# Shaping a minibinder for a DUF6265 family protein

A lysine on one of the target's strands lies between two aspartates of the starting binder, each from a different helix. The target is a DUF6265 family protein from the Bacteroidota/Chlorobiota group, possibly just one domain of it, and the binder is a helical protein of 80 residues.

Target sequence: MRKIILLCLMVFSTTKIFAQNSGNLTDIEFIAGHWQTNKDGSTIEAFWTEAEGDNMVGVVRMIKEDKATLYEMFAIEMTDSGLEVKVKHFKPGLIGLEAKDNYDHYTFLESSKGRAVFEKQGNDIRVLYEKRPGNKFAIAIGKPVNGEWKFEDFWVFTEMK

Starting binder: QEEEEEAEEETDAELRELFALAKEFYANPGKVTDDQIARYKAARDRAQEAIDDGNLSDADKDVFRFIYNMFSDALEEAEQ

A model of the two together, with the target as the first chain:
């Protein structure tokens, strides 16, 4: 092989090796279950299914003074582009807060055992799903600070039965 | 009944508009111009005006409060 061709092939090989990690439902399956927390006078209850087929679904409901105030609907889907989380928001009565074809869209970035990170379209928000000690599970919001991603807990759930 | 339904539709449209603006700002608080900050402060103030309007249901006021808090959090971050 010619030296120039070998060098170009190594450069092309390294760039082709940098294929994006697409994720799998097993990377986030640990959030399946029934969860609850309290924040700012509200009870936040969440549920995600086990993975089945190409998806998991979930809901969050917020309750204040014995009334629903907000619903969230999650679709966690394996797509041609990889693992995605899509979220829509509703006021009581299932009146949507996004337009018909709009939703919050997160794409898989990385995972480790009990930890999965997604990136929101727009690139300045990351969402961390993380199992915590004591049968807890956190959703945290990550933002860039001085060239590093800093995560702050948004909800820390306790497992319900 | 028709008047009540039309008022609820207008409230829902306002909620959707302000929620979209709040999400936009929340996603990129460090990349806003002074003009955008003024626009987002005005949107937060619109949410507060809805909360202060005595004619909204408690449920709608709570959704506007959620939106108001999103603007406030993003403004706090933008001003750091």
């Amino acid at each position: 092989m010619r030296k120039i061709i070998l060098l170009c092939l190594m450069v092309f090989s390294t760039t082709k090796i940098f294929a994006q990690n697409s994720g799998n439902l097993t990377d986030i399956e640990f959030i399946a279950g029934h969860w609850q927390t309290n924040k700012d006078g509200s009870t936040i209850e969440a549920f995600w299914t086990e993975a089945e087929g190409d998806n998991m679904v979930g809901v969050v409901r917020m309750i204040k003074e014995d009334k629903a105030t907000l619903y969230e609907m999650f679709a966690i889907e394996m797509t041609d582009s990889g693992l995605e989380v899509k979220v829509k928001h509703f006021k009581p009565g299932l009146i949507g807060l996004e337009a018909k074809d709009n939703y919050d869209h997160y794409t898989f970035l990385e995972s480790s055992k009990g930890r999965a990170v997604f990136e929101k379209q727009g690139n300045d928000i990351r969402v961390l799903y993380e199992k915590r000690p004591g049968n807890k599970f956190a959703i945290a919001i990550g933002k860039p600070v001085n060239g590093e991603w800093k995560f702050e807990d948004f909800w820390v759930f306790t497992e319900m039965k | 009944q028709e008047e009540e339904e039309e008022a609820e539709e207008e409230t829902d449209a306002e909620l959707r508009e302000l929620f979209a603006l709040a999400k936009e700002f929340y996603a990129n608080p460090g990349k806003v111009t002074d003009d955008q900050i003024a626009r987002y402060k005005a949107a937060r103030d619109r949410a507060q005006e809805a909360i202060d309007d005595g004619n909204l249901s408690d449920a709608d006021k709570d959704v506007f409060r959620f939106i108001y808090n999103m603007f406030s959090d993003a403004l706090e971050e933008a001003e750091q």

All structures and binding outcomes here are computer predictions, not measurements. Each mutant is made from, and compared with, the current lead, which at first is the starting binder.

## Helix 1 near target K91 and L97

What does D12W do? It is predicted to be strongly deleterious. Binder D12 forms a salt bridge with target K91 and rests against target I95, whereas the mutant cannot be placed reliably. Tryptophan removes the charge and adds bulk, and either could be responsible.

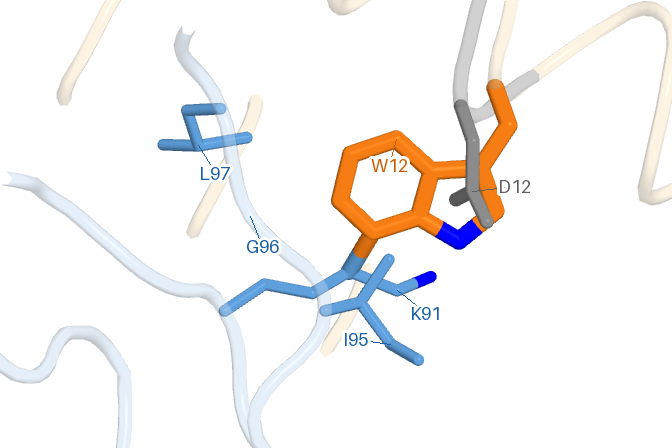
D12W near target K91, I95, G96 and L97, with the old side chain gray, the new one orange and target residues blue. The close-ups each come from a single predicted structure, whose polar contacts are dashed; the description keeps to bonds found in a majority of the models.

How does F19Y fare? It scores below the current lead. Binder F19 lies against target H89 and L97, and with tyrosine no dependable binding arrangement emerges. The added hydroxyl may be hard to accommodate where a plain ring fits.

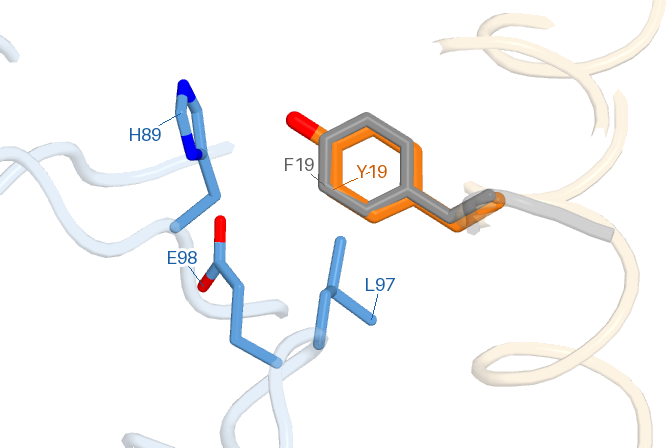
F19Y near target H89, L97 and E98.

What follows from L15M? The change is predicted to be neutral. Binder L15 only grazes target K91 and L97, while the longer, flexible methionine settles against both. That extra contact brings no evident gain, so leucine stays.

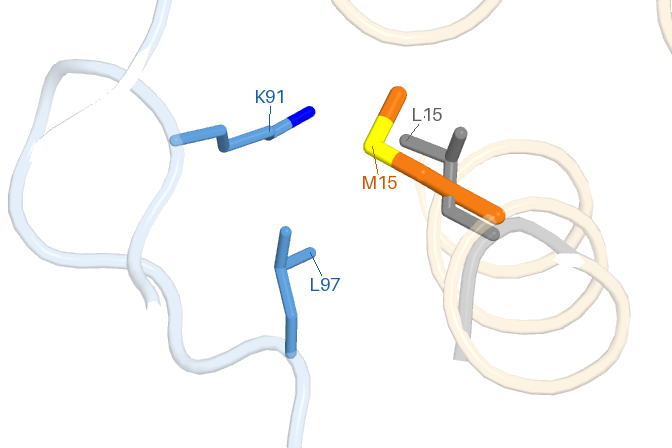
L15M near target K91 and L97.

## Around target K143 and the N123 loop

What happens with E77D, in helix 3? The mutant is predicted to bind much more tightly and becomes the current lead. Both acids form a salt bridge with target K143, so the visible gains lie elsewhere. Binder A27 acquires a backbone-to-backbone hydrogen bond with target D124, and binder N28 now touches and hydrogen-bonds to target N123. The shorter acid may let the binder sit closer to this loop.

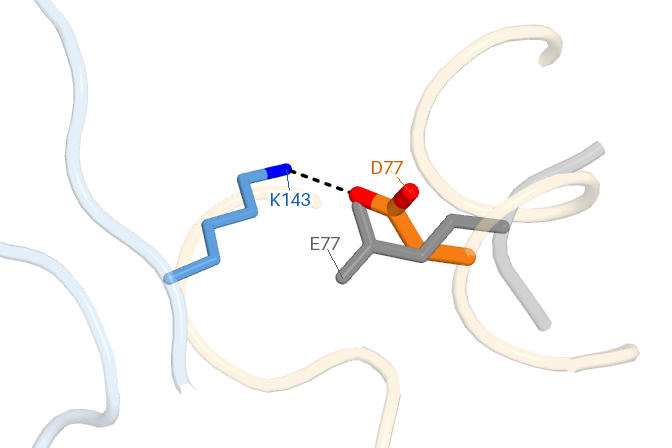
E77D near target K143.

Where does A27D, in helix 1, leave the design? It scores above the current lead and is carried forward. Aspartate keeps alanine's contacts with target N123 and I125 and the backbone bond to D124. It also reaches target K120 to form a salt bridge, the likely source of the gain. Elsewhere, binder F19 now touches target E98, and binder P29 meets target K143.

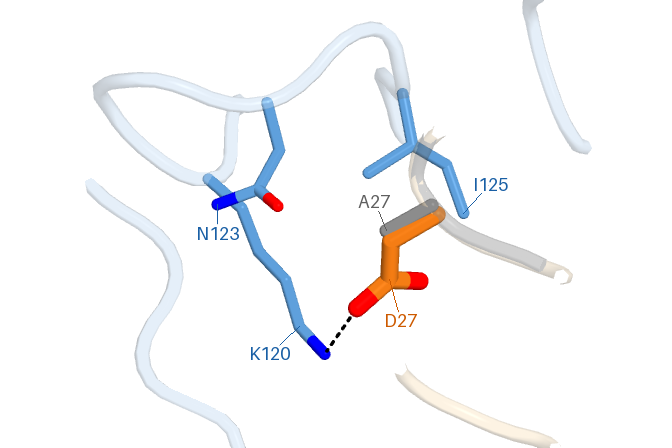
A27D near target K120, N123 and I125.

What do Y26F, G30L and F66Y do together? They score about level with the current lead and are not kept. In helix 1, binder Y26 touches target I125 and has a backbone hydrogen bond with target K143. Phenylalanine loses that bond but lies against I125, I141 and K143. The loop leucine reaches target P144, where glycine had no lasting contact. In helix 3, tyrosine keeps target L70 but loses M62, and binder P29 also leaves K143. Gains and losses may cancel.

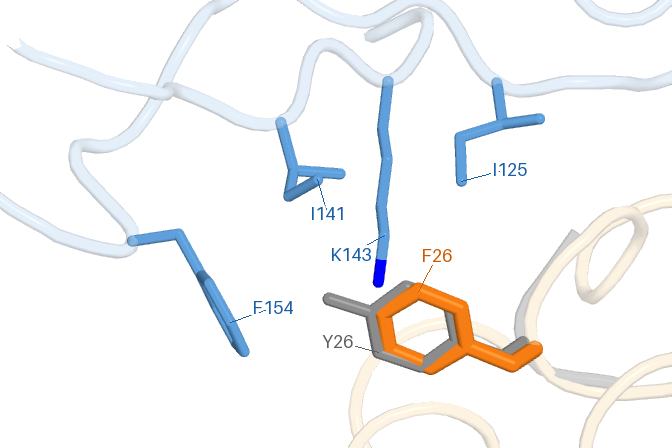
Y26F near target I125, I141, K143 and F154.

What about N69G, in helix 3? It is predicted to be neutral, and asparagine stays. Neither residue engages the target consistently, which may explain the tolerance. Binder P29 loses touch with target K143 at no apparent cost.

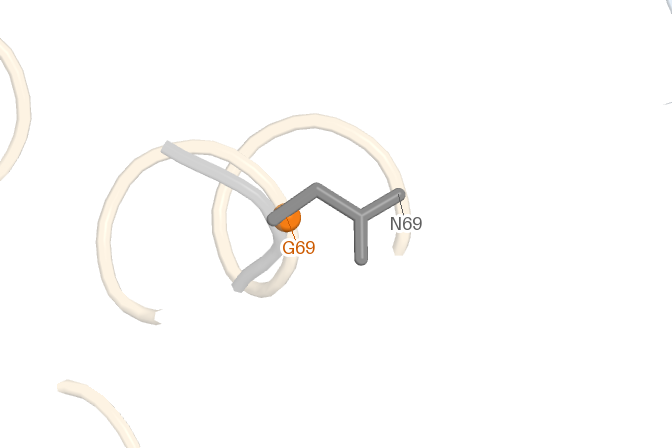
N69G, with no target residue close enough to draw.

How does K31I, in the loop after helix 1, compare? It is predicted to bind far more weakly. Binder K31 lies against target D124 in a salt bridge, and uncharged isoleucine finds no lasting partner. Binder Y26 also loses target I125 and its bond with K143, while binder D27 loses its backbone bond to D124. The lysine appears to anchor this whole stretch.

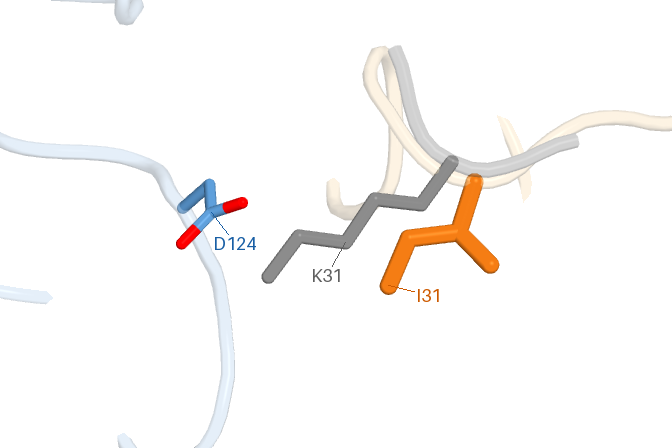
K31I near target D124.

## Across the faces of helices 1 and 3

What comes of combining D12E, L15F and D27W? The set is predicted to be strongly deleterious, with no reliable placement on the target. It lengthens the acid paired with target K91, enlarges the residue skimming K91 and L97, and removes the charge facing target K120. Crowding or lost charge pairing could contribute, but no single change can be blamed.

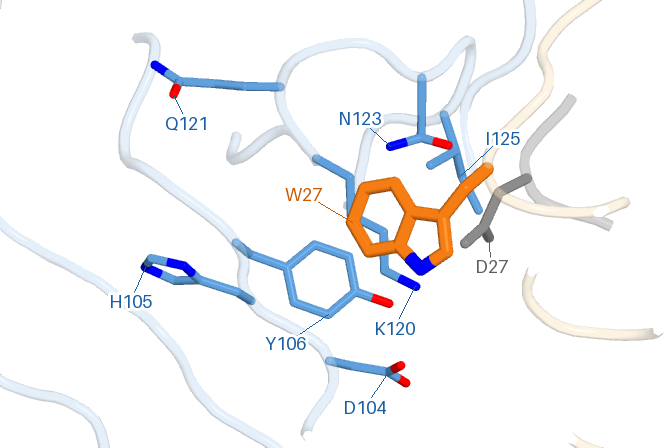
D27W, laid onto the earlier design's pose, near target D104, H105, Y106, K120, Q121, N123 and I125.

And F19I with K31Q and D62G? This mutant scores far below the current lead, and its position on the target is uncertain. It gives up the ring against target H89, L97 and E98, the charge paired with target D124, and the helix 3 side chain touching target T69. The K31I result makes the lost lysine a suspect, though it is not isolated here.

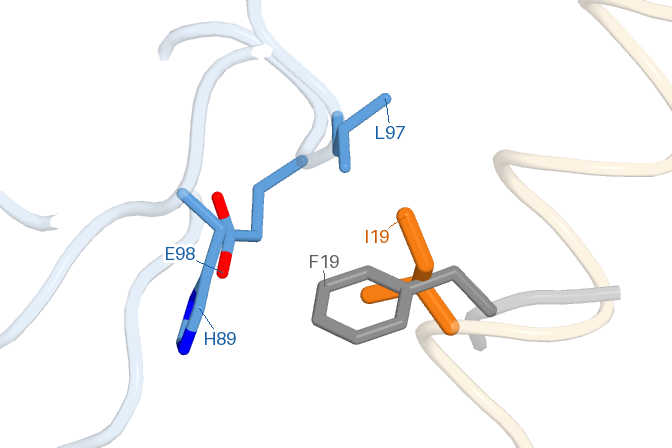
F19I, laid onto the earlier design's pose, near target H89, L97 and E98.

How do R16Q, F19M and K23R fare together? Predicted binding is much weaker, with no trustworthy arrangement of the complex. In the current lead, binder R16 hydrogen-bonds to the backbone of target G96 and lies along L97, which F19 also touches. Binder K23 forms salt bridges with target E98 and D104. These changes preserve some polarity, hydrophobicity and charge but alter reach and shape, which may matter along this face.

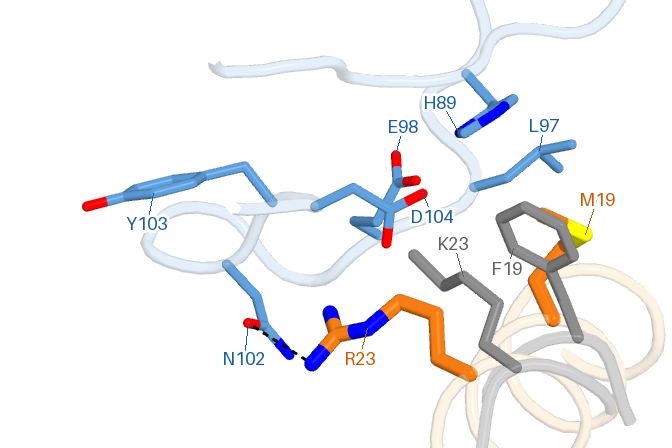
K23R and F19M near target H89, L97, E98, N102, Y103 and D104.

What is the effect of D60G, in helix 3? It is predicted to be highly deleterious. Binder D60 pairs with target K91, and the glycine mutant has no convincing docked position. Glycine removes that salt bridge and may also loosen the helix. Evidently D12 alone cannot compensate.

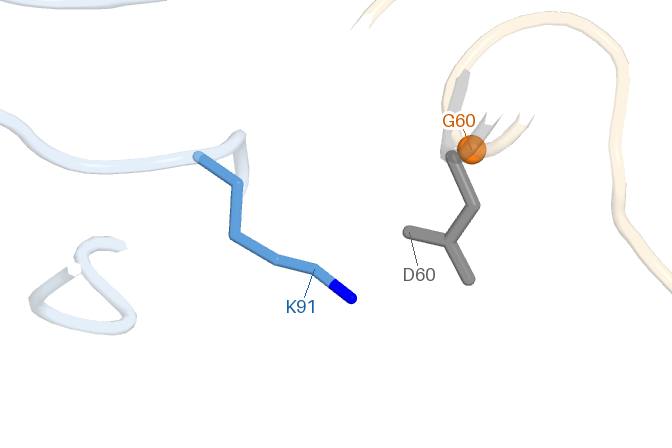
D60G, laid onto the earlier design's pose, near target K91.

What results from F19R, F66W and D77W? The mutant scores far below the current lead, and the binder shifts. R19 keeps target L97, loses H89 and takes over the salt bridges to E98 and D104 from binder K23, which moves to target N102 and Y103. W66 keeps target L70 and trades M62 for H89 and L97. W77 touches target I125 and K143 without the salt bridge, and binder Y26 loses its bond with K143. The new contacts apparently fail to replace the old fit.

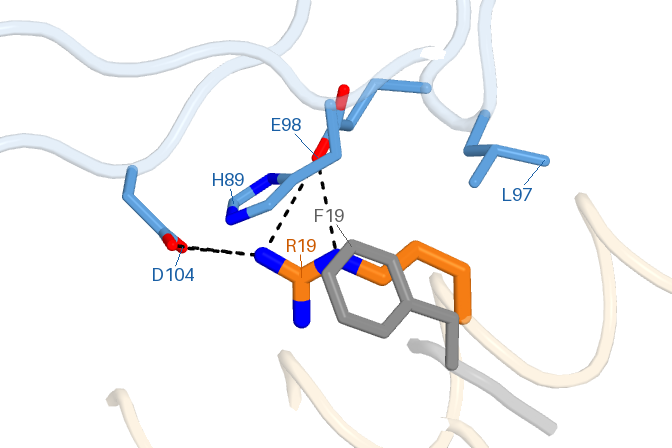
F19R near target H89, L97, E98 and D104.

## Beside target K120

What does D27R do? It is predicted to bind more weakly. Arginine retains the contacts with target K120, N123 and I125 and the backbone bond to D124, and gains a salt bridge with target D104. However, it puts positive charge beside K120, where aspartate was attracted. Binder K23 gains contact with D104, while F19 and P29 lose target E98 and K143, respectively. Since alanine also scores below aspartate, charge pairing with K120 probably matters.

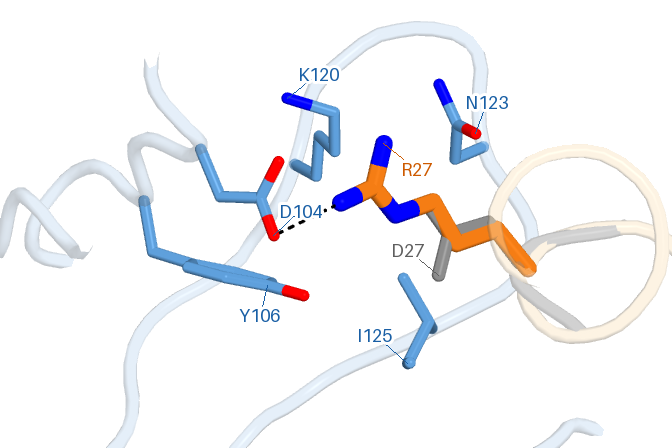
D27R near target D104, Y106, K120, N123 and I125.

## Along helices 2 and 3

How do A50G, A59V and F66Y compare? Together they are predicted to be beneficial, and all three enter the current lead. Position 50, in helix 2, has no lasting target contact before or after. In helix 3, valine reaches target K91 and P92, which alanine did not engage, and Y66 keeps phenylalanine's contacts with target M62 and L70. The valine's added packing is a plausible explanation, but no mutant isolates it.

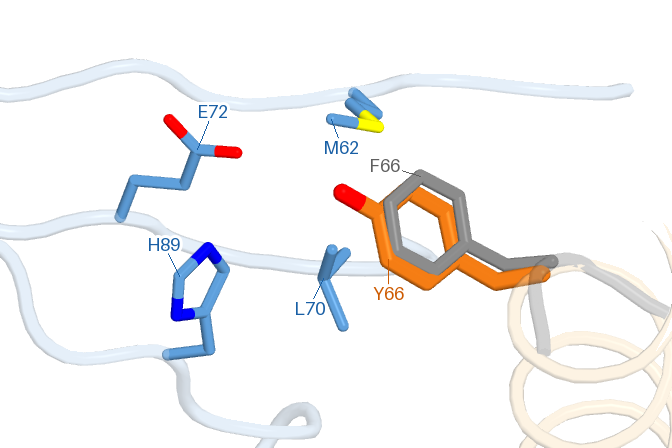
F66Y near target M62, L70, E72 and H89.

What happens with D62N, E76A and D77E? The combination is predicted to be strongly deleterious. N62 still touches target T69, position 76 stays without a regular partner, and E77 lies against target K143 with the salt bridge intact. Yet binder F19 loses target E98, Y26 loses I125, and D27 loses its backbone bond to D124. That bond first appeared with E77D, which points to the longer acid, although the other changes may contribute.

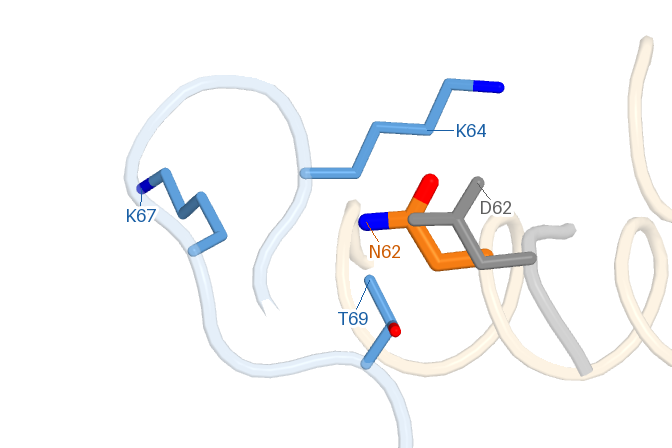
D62N near target K64, K67 and T69.

## What this target wants

The best design carries A27D, A50G, A59V, F66Y and E77D. It scores far above the starting binder, and its interface is predicted with confidence.

Final binder: QEEEEEAEEETDAELRELFALAKEFYDNPGKVTDDQIARYKAARDRAQEGIDDGNLSDVDKDVFRYIYNMFSDALEDAEQ

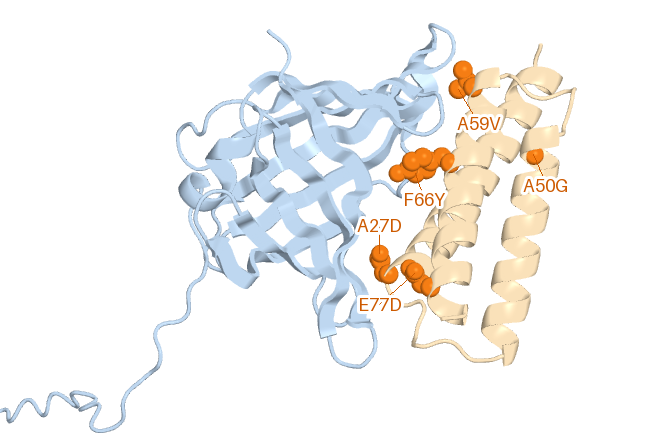
The final complex, with the target pale blue, the binder pale orange and side chains that differ from the start as orange spheres.

The predictions favor matching the target's charges. That means binder aspartates at 12 and 60 for target K91, an aspartate at 27 for K120, and a lysine at 31 for D124. Length counts too: facing target K143, aspartate at 77 is strongly preferred to glutamate.

They also favor phenylalanine at binder position 19, against target H89 and L97. R16 and K23 flank it with polar contacts, though neither was changed alone. The best design adds packing from V59 near target P92 and an aromatic ring at 66 against M62 and L70, while Y26 and N28 help hold the region around target N123 and I125.

On this computed evidence, avoid stripping the charges at 12, 31 or 60, placing a positive charge at 27, or adding a hydroxyl to the ring at 19. Positions 15 and 69 tolerate the changes tried, and extra contact alone does not guarantee tighter predicted binding.